A minibinder against a TerB family protein from Spirosoma

The binder covers a mostly helical surface near the C-terminal end of its target, a TerB family tellurite resistance protein from Spirosoma. Several arginines lie there among nonpolar side chains, and the 74-residue binder meets them with its first and third helices. Every structure and binding outcome here is computed by a prediction model, not measured.

Target: MYSPEISLGFGSIVYALSKLDGHVQKEETQIAQFLLSEGPHSALALSGYFLRESVQESAEDAYAFGMRRLIDKRAELTERTKRRFVTILLRVARSHEGMSPAELLFIRTFWRDIQPL

Starting binder: NEEEEEEELEKFDVLISFVYFLSQSKAEEESESPEERRERIESLFRPRFRKMKEENGITVDEEEVLSFLWDVLN

The two are predicted to dock like this:
């Protein structure tokens, strides 16, 4: 189990993915809420997502915040956790219409950024 | 280490390119059993993987990528 800080950070990263095209879609919000609710410290993960949605934080700022939390707690990131995180992102990106090129690039970037952690 | 990171990135590139392909095709069979769905997806994946392996010289293990793909799709 990883600390609340990781859950908060990952919620922010899921929001960043949802915000890429400037508009968070209802289907993305629904699957994000479901998937984040299954993880540890779900209240914080949901806060990381929905507080940012409420103030319309940029995808860039949300990603940076989220990654900072993961970096600060990198000793807790197992390969299983990294794989689960990227699986969640892929499931959110596939939740409605087909995956966009921007979502593809975002998720590839995330996978690259977490490999050294 | 650096070699392990490069291998993981290569595996993911193969995986995500196929996930993207599936997302563009919208060929979901609504009456499929779980076994039929698995067979259909594997029949789409394996030829594409093998062509990619020949053209790009990738060294990643086909079964490892397929296992990861299955986690993503289910």
């Amino acid at each position: 189990m990883y600390s609340p800080e990781i859950s908060l950070g990952f919620g922010s990263i899921v929001y960043a993915l949802s915000k890429l095209d400037g508009h968070v879609q209802k289907e993305e919000t629904q699957i994000a809420q479901f998937l984040l609710s299954e993880g540890p410290h779900s209240a914080l993960a949901l806060s990381g997502y929905f507080l940012r949605e409420s103030v319309q934080e940029s995808a860039e700022d949300a990603y940076a915040f989220g990654m900072r939390r993961l970096i600060d707690k990198r000793a807790e990131l197992t390969e299983r956790t990294k794989r689960r995180f990227v699986t969640i992102l892929l499931r959110v990106a596939r939740s409605h219409e087909g995956m966009s090129p921007a979502e593809l690039l975002f998720i590839r970037t995330f996978w690259r950024d977490i490999q050294p952690l | 280490n650096e070699e392990e990171e490069e291998e993981e990135l290569e595996k993911f590139d193969v995986l995500i390119s196929f996930v993207y392909f599936l997302s563009q095709s919208k060929a979901e069979e609504e009456s499929e059993s779980p076994e039929e769905r698995r067979e259909r997806i594997e029949s789409l994946f394996r030829p594409r993987f093998r062509k990619m392996k020949e053209e790009n010289g990738i060294t990643v293990d086909e079964e490892e990528v397929l296992s990861f793909l299955w986690d993503v799709l289910n």

Each variant is built on and compared with the template, the best design so far.

1. Binder E8, in helix 1, makes a backbone hydrogen bond to target W111. Weaker or stronger in the model: the binder with E to N at position 8? Prediction: stronger. N8 keeps that bond and adds one to target Q115, probably because its short amide suits that polar neighbor. This variant becomes the template.

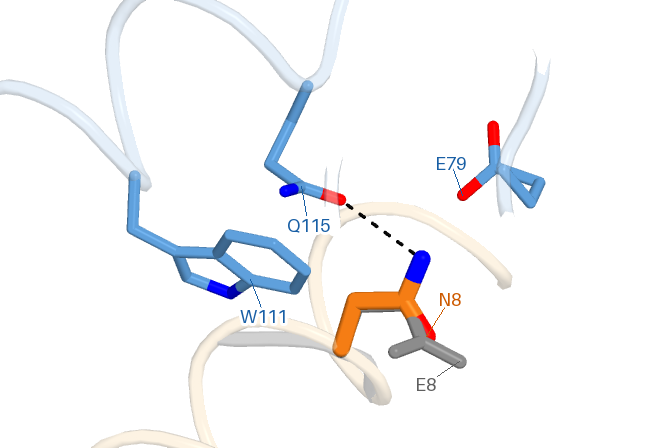
E to N at position 8 beside target E79, W111 and Q115, with the old side chain gray, the new one orange and target residues blue. Throughout, dashed lines are the polar contacts of just the one model drawn; the text follows the consensus of the predictions, so the two can differ.

2. Binder F12 rests against target V86, L90, I107 and W111. Is F to Y at position 12 expected to enhance binding? Prediction: no, it reduces binding greatly. Y12 hydrogen-bonds to target E79 and lies against R83, V86 and W111, leaving L90 and I107, while binder N8 loses its bond to Q115. The hydroxyl seems to draw the ring out of a nonpolar patch in search of a partner.

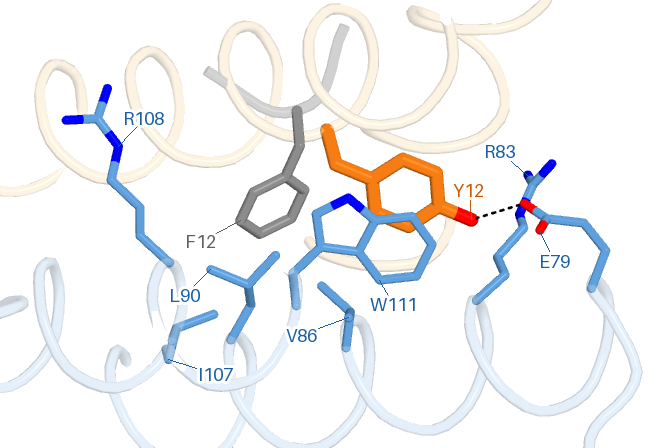
F to Y at position 12, with target E79, V86, L90, I107 and W111.

3. Binder Q24 hydrogen-bonds to the backbone of target M99. In helix 3, D71 pairs with target R83 and bonds to R91 through the backbone, V72 sits on T87 and L90, and L73 grazes R94. With Q to G at position 24, D to A at 71, V to Q at 72 and L to E at 73, is modelled binding tightened or loosened? Prediction: much loosened, by the look of it. The model cannot place the binder reliably. Losing polar bonds and nonpolar packing together may be responsible.

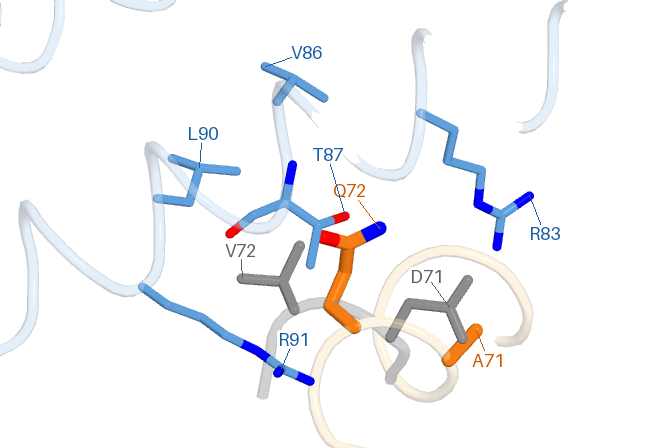
V to Q at position 72 and D to A at 71, overlaid on the template's pose near target R83, T87, L90 and R91.

4. Binder L9 lies against target R112 and Q115. Would L to M at position 9 make a stronger or a weaker candidate? Prediction: stronger, it seems. M9 trades Q115 for target R108 and W111 while keeping R112, and binder I16 shifts from L90 and I107 toward R108. Long, flexible methionine probably fits better along the tryptophan and the arginines' hydrocarbon stems. The mutation joins the template.

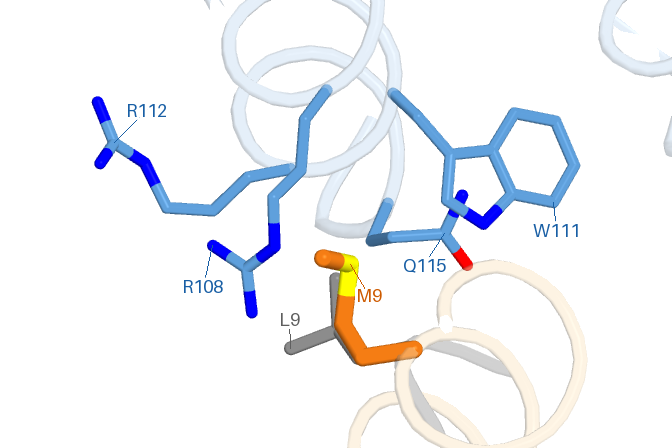
L to M at position 9, with target R108, W111, R112 and Q115.

5. Along helix 1, binder E5 touches target Q115 and P116, F12 covers the nonpolar patch, D13 forms a salt bridge with R108, and V19 leans on R94. Weaker or stronger in the model: the binder with E to L at position 5, F to D at 12, D to K at 13 and V to A at 19? Prediction: far weaker. No dependable arrangement emerges. A charge in the nonpolar patch and a lysine facing arginine are both plausible causes.

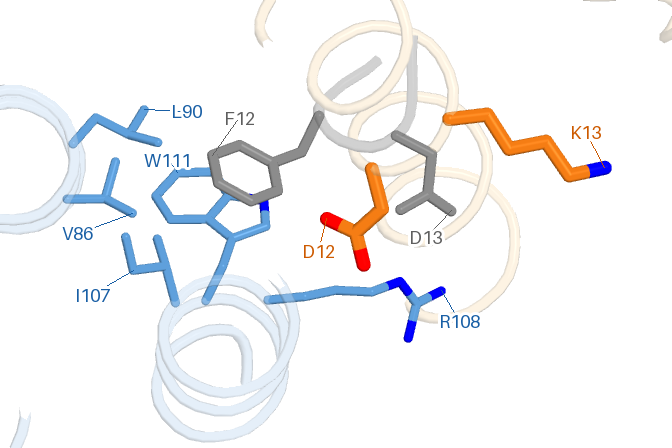
F to D at position 12 and D to K at 13, overlaid on the template's pose near target V86, L90, R108 and W111.

6. Binder F12 still contacts target V86, L90, I107 and W111. Binder Y20 touches L104, F68 touches R83 and V86, and W70 has no lasting partner. Do F to L at position 12, Y to W at 20, F to W at 68 and W to F at 70 enhance predicted binding? Prediction: yes, they enhance it. L12 meets target R108 and W111, W20 spreads over M99, S100, P101 and L104, and W68 adds W111 and a hydrogen bond to T87. F70 stays uninvolved, while binder L15 gains L90 and V19 gains M99. The broad tryptophans may offset the smaller leucine, though no one mutation can take the credit. All four enter the template.

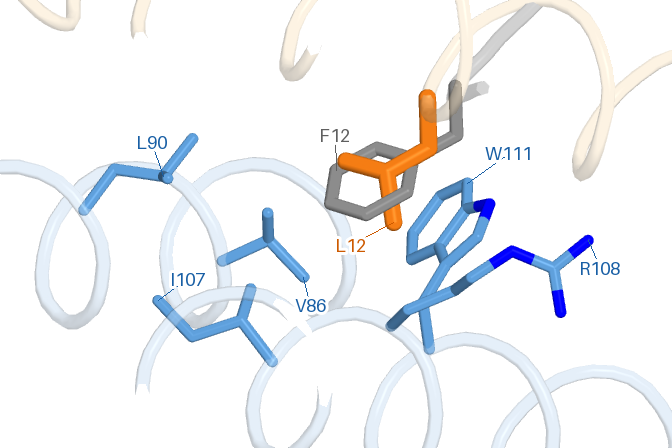
F to L at position 12, with target V86, L90, I107, R108 and W111.

7. Binder S23 only brushes target M99. With S to K at position 23, is modelled binding tightened or loosened? Prediction: seemingly neither. K23 rests on M99 and hydrogen-bonds to the backbone of target E97. Such peripheral contacts may barely repay the cost of holding a flexible lysine still. The template keeps serine.

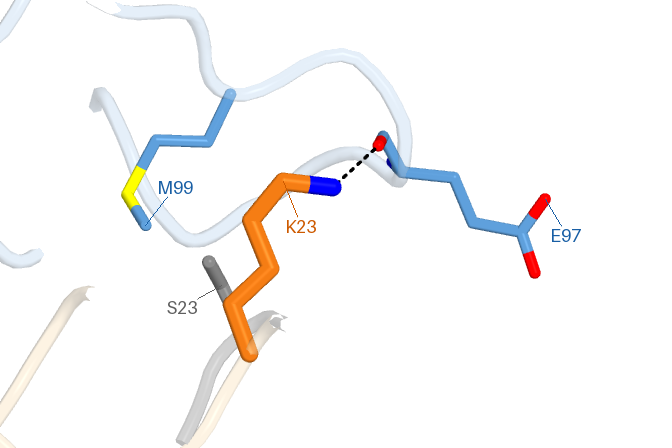
S to K at position 23, with target E97 and M99.

8. Binder N8 bonds to target W111 and Q115, M9 and L12 both lie against R108 and W111, with M9 also reaching R112, and L73 skims R94. Would N to G at position 8, M to K at 9, L to Q at 12 and L to Y at 73 make a stronger or a weaker candidate? Prediction: much weaker, it seems. G8 loses its hold, K9 brings positive charge near target R112, and Q12 keeps only W111. Y73 settles on R94, which apparently cannot compensate for the disruption around W111.

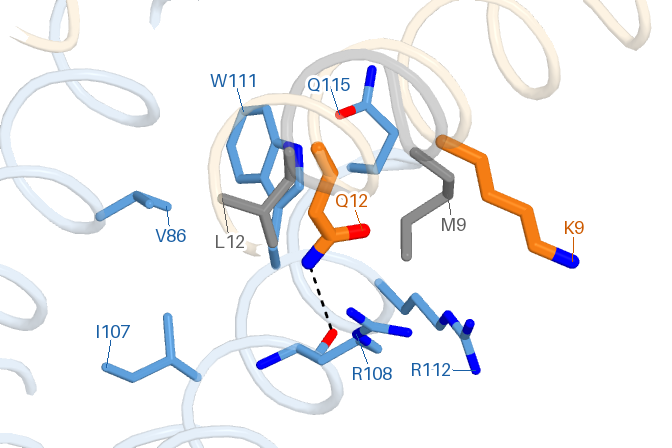
L to Q at position 12 and M to K at 9, with target R108, W111 and R112.

9. Binder I16 touches target L104 and S67 hydrogen-bonds to R83, while binder I58 and E62 make no regular contact. Weaker or stronger in the model: the binder with I to M at position 16, I to L at 58, E to P at 62 and S to A at 67? Prediction: neither. M16 extends to target L90, I107 and R108, but both the S67 bond and binder D71's salt bridge to R83 disappear. Gains and losses may cancel, and the template is unchanged.

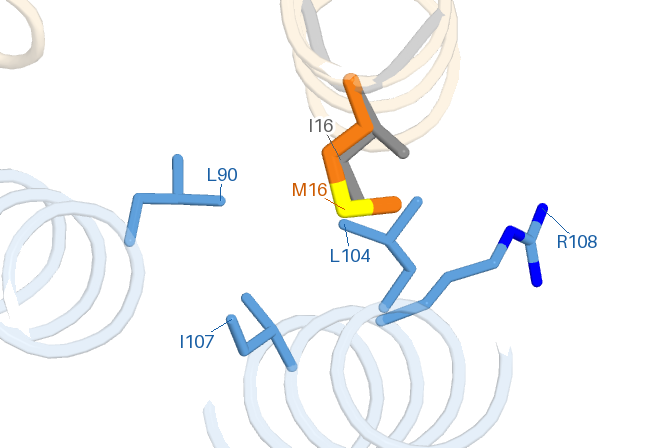
I to M at position 16, with target L90, L104, I107 and R108.

10. Binder D13 forms a salt bridge with target R108. Is D to K at position 13, on its own, expected to enhance binding? Prediction: no, it reduces binding. K13 hardly reaches R108, and binder M9 loses that arginine too. Replacing attraction with repulsion likely costs both the bridge and the packing beside it.

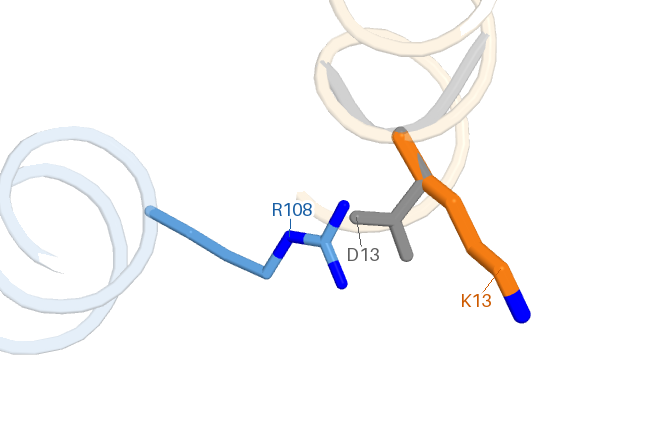
D to K at position 13, with target R108.

11. Binder E5 touches target Q115 and D71 pairs with R83, while E64 and L73 just graze R83 and R94, respectively. With E to D at position 5, E to Q at 64, D to K at 71 and L to A at 73, is modelled binding tightened or loosened? Prediction: loosened, by the look of it. D5 keeps Q115, but K71 only skims target T87 and R91, and binder S67 and N74 lose hydrogen bonds to R83 and R91. A more positive helix 3 probably suits these arginines poorly.

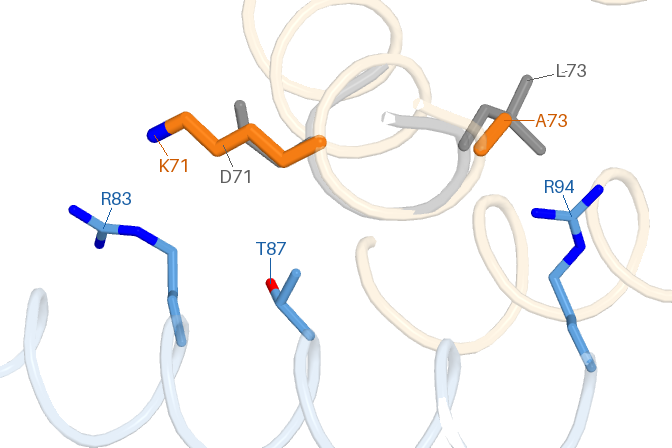
D to K at position 71 and L to A at 73, with target R83, T87 and R94.

12. Binder E5 meets target Q115, M9 spans R108, W111 and R112, I16 touches L104, and E64 brushes R83. Would E to W at position 5, M to G at 9, I to V at 16 and E to F at 64 make a stronger or a weaker candidate? Prediction: far weaker, it seems. V16 retains L104, but G9 scarcely reaches W111 and neither new ring finds a firm seat. Binder L15, V19 and W20 also shed contacts. Glycine is a likely contributor, since it removes packing and tends to destabilize helices.

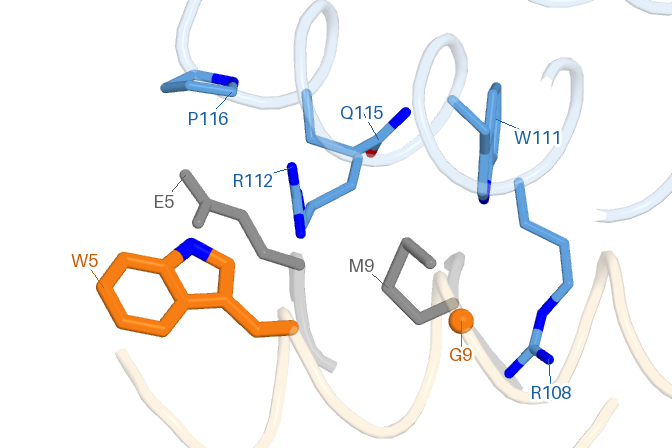
M to G at position 9 and E to W at 5, with target R108, W111, R112 and Q115.

13. Binder M9 and D13 both engage target R108, M9 also covers W111 and R112, I16 touches L104, and V72 sits on T87 and L90. Weaker or stronger in the model: the binder with M to Q at position 9, D to E at 13, I to L at 16 and V to D at 72? Prediction: much weaker. E13 preserves the salt bridge and L16 touches L104 and R108, but Q9 only grazes its neighbors. D72 abandons L90 and pairs with target R84, while binder D71 loses R83. New charge pairs appear to be poor payment for lost nonpolar packing.

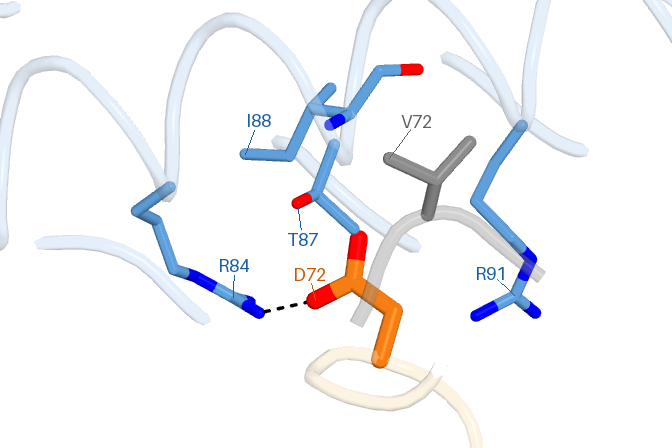
V to D at position 72, with the template overlaid on the variant's pose near target R84, T87, I88 and R91.

14. Binder D13 pairs with target R108, L15 touches L90, S67 bonds to R83, and W68 contacts R83, V86, T87 and W111. Do D to E at position 13, L to K at 15, S to R at 67 and W to D at 68 enhance predicted binding? Prediction: no, they reduce it sharply. The binder adopts a different pose, with D68 against target P4, H41 and L44, and E13 and R67 left without partners. Charging two nonpolar positions may make the original site untenable.

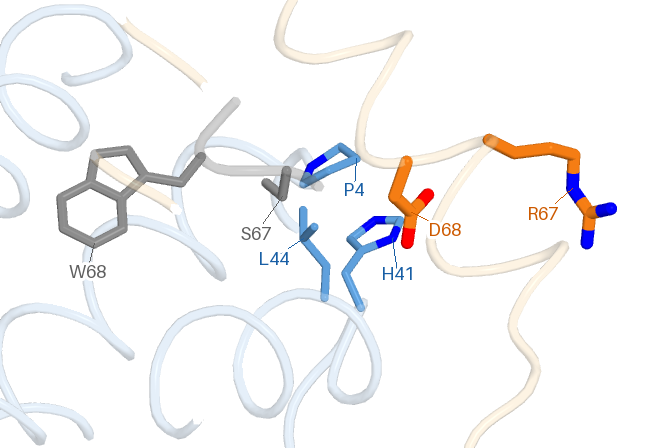
W to D at position 68 and S to R at 67, with the template overlaid on the variant's pose near target P4, H41 and L44.

15. Binder E5 touches target Q115, D13 and D71 pair with R108 and R83, respectively, and V72 covers T87 and L90. With E to S at position 5, D to L at 13, D to E at 71 and V to S at 72, is modelled binding tightened or loosened? Prediction: greatly loosened, by the look of it. The binder's placement becomes uncertain, perhaps because helix 1 loses its acid for R108 just as helix 3 loses a nonpolar contact.

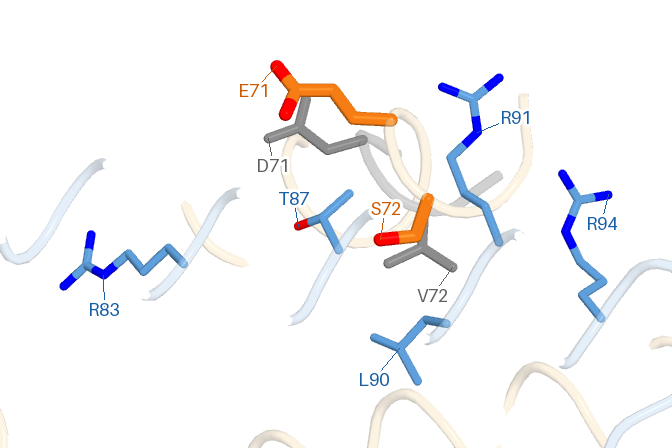
V to S at position 72 and D to E at 71, with target R83, T87, L90 and R91.

16. Binder V72 rests on target T87 and L90. Would V to D at position 72 alone make a stronger or a weaker candidate? Prediction: far weaker, it seems. D72 keeps T87 and gains a salt bridge to target R94, but gives up L90. Over in helix 1, binder E5, V19 and W20 lose Q115, M99 and P101, respectively. Valine's nonpolar fit seems to help seat the whole binder.

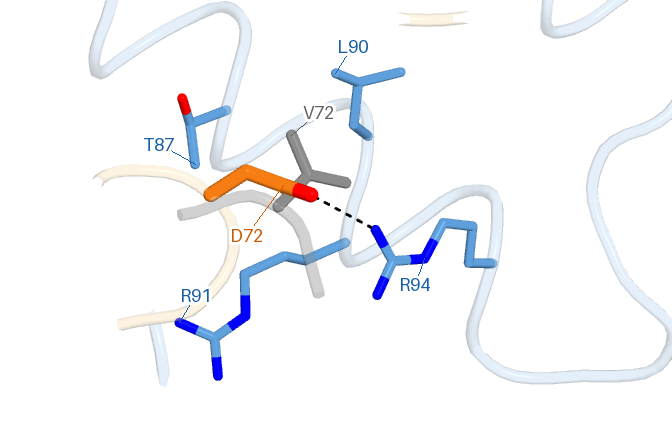
V to D at position 72, with target T87, L90, R91 and R94.

17. Binder N8 bonds to target W111 and Q115, D13 pairs with R108, I16 touches L104, and S23 brushes M99. Weaker or stronger in the model: the binder with N to G at position 8, D to K at 13, I to V at 16 and S to Y at 23? Prediction: much weaker. The model finds no convincing placement. The charge reversal at 13 is unfavorable alone, and removing the amide at 8 may compound it.

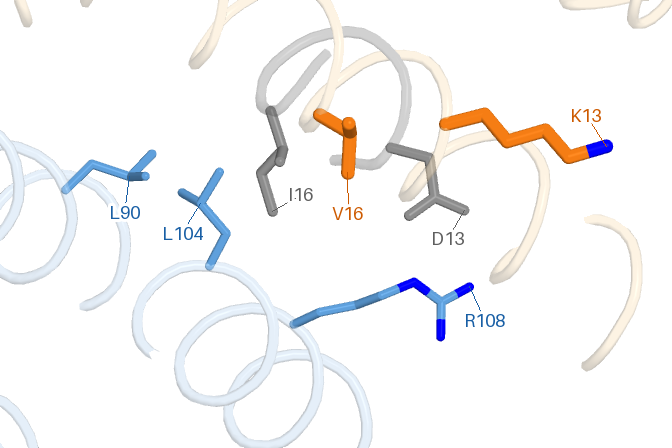
I to V at position 16 and D to K at 13, overlaid on the template's pose near target L90, L104 and R108.

The best design overall is variant 6, carrying N8, M9, L12, W20, W68 and F70. It is predicted to bind far better than the starting binder, and its interface is modelled with confidence.

Final binder: NEEEEEENMEKLDVLISFVWFLSQSKAEEESESPEERRERIESLFRPRFRKMKEENGITVDEEEVLSWLFDVLN

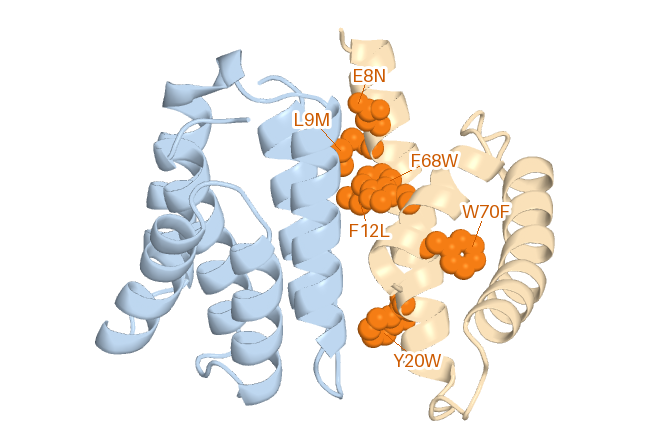
The final complex, with the target pale blue, the binder pale orange and side chains that differ from the start as orange spheres.

What does this target want from a binder? The predictions favor nonpolar side chains through the middle of the interface: methionine at binder position 9 against target R108, W111 and R112, leucine or phenylalanine at 12 beside W111, and valine at 72 on T87 and L90. Binder L15, I16 and V19 continue that face. Tryptophans at 20 and 68 cover target M99 to L104 and the area around V86, though their support comes only from a combined change.

Among polar contacts, the predictions favor asparagine at binder position 8 for target Q115 and an acid at 13 for R108, with less certain support for an acid at 71 facing R83. They disfavor lysine at 13, tyrosine at 12 and aspartate at 72, and variants with glycine at 8 or 9 or charges at 15 and 68 also fare poorly. Despite the target's many arginines, avoid buying a salt bridge or hydrogen bond at the price of nonpolar packing.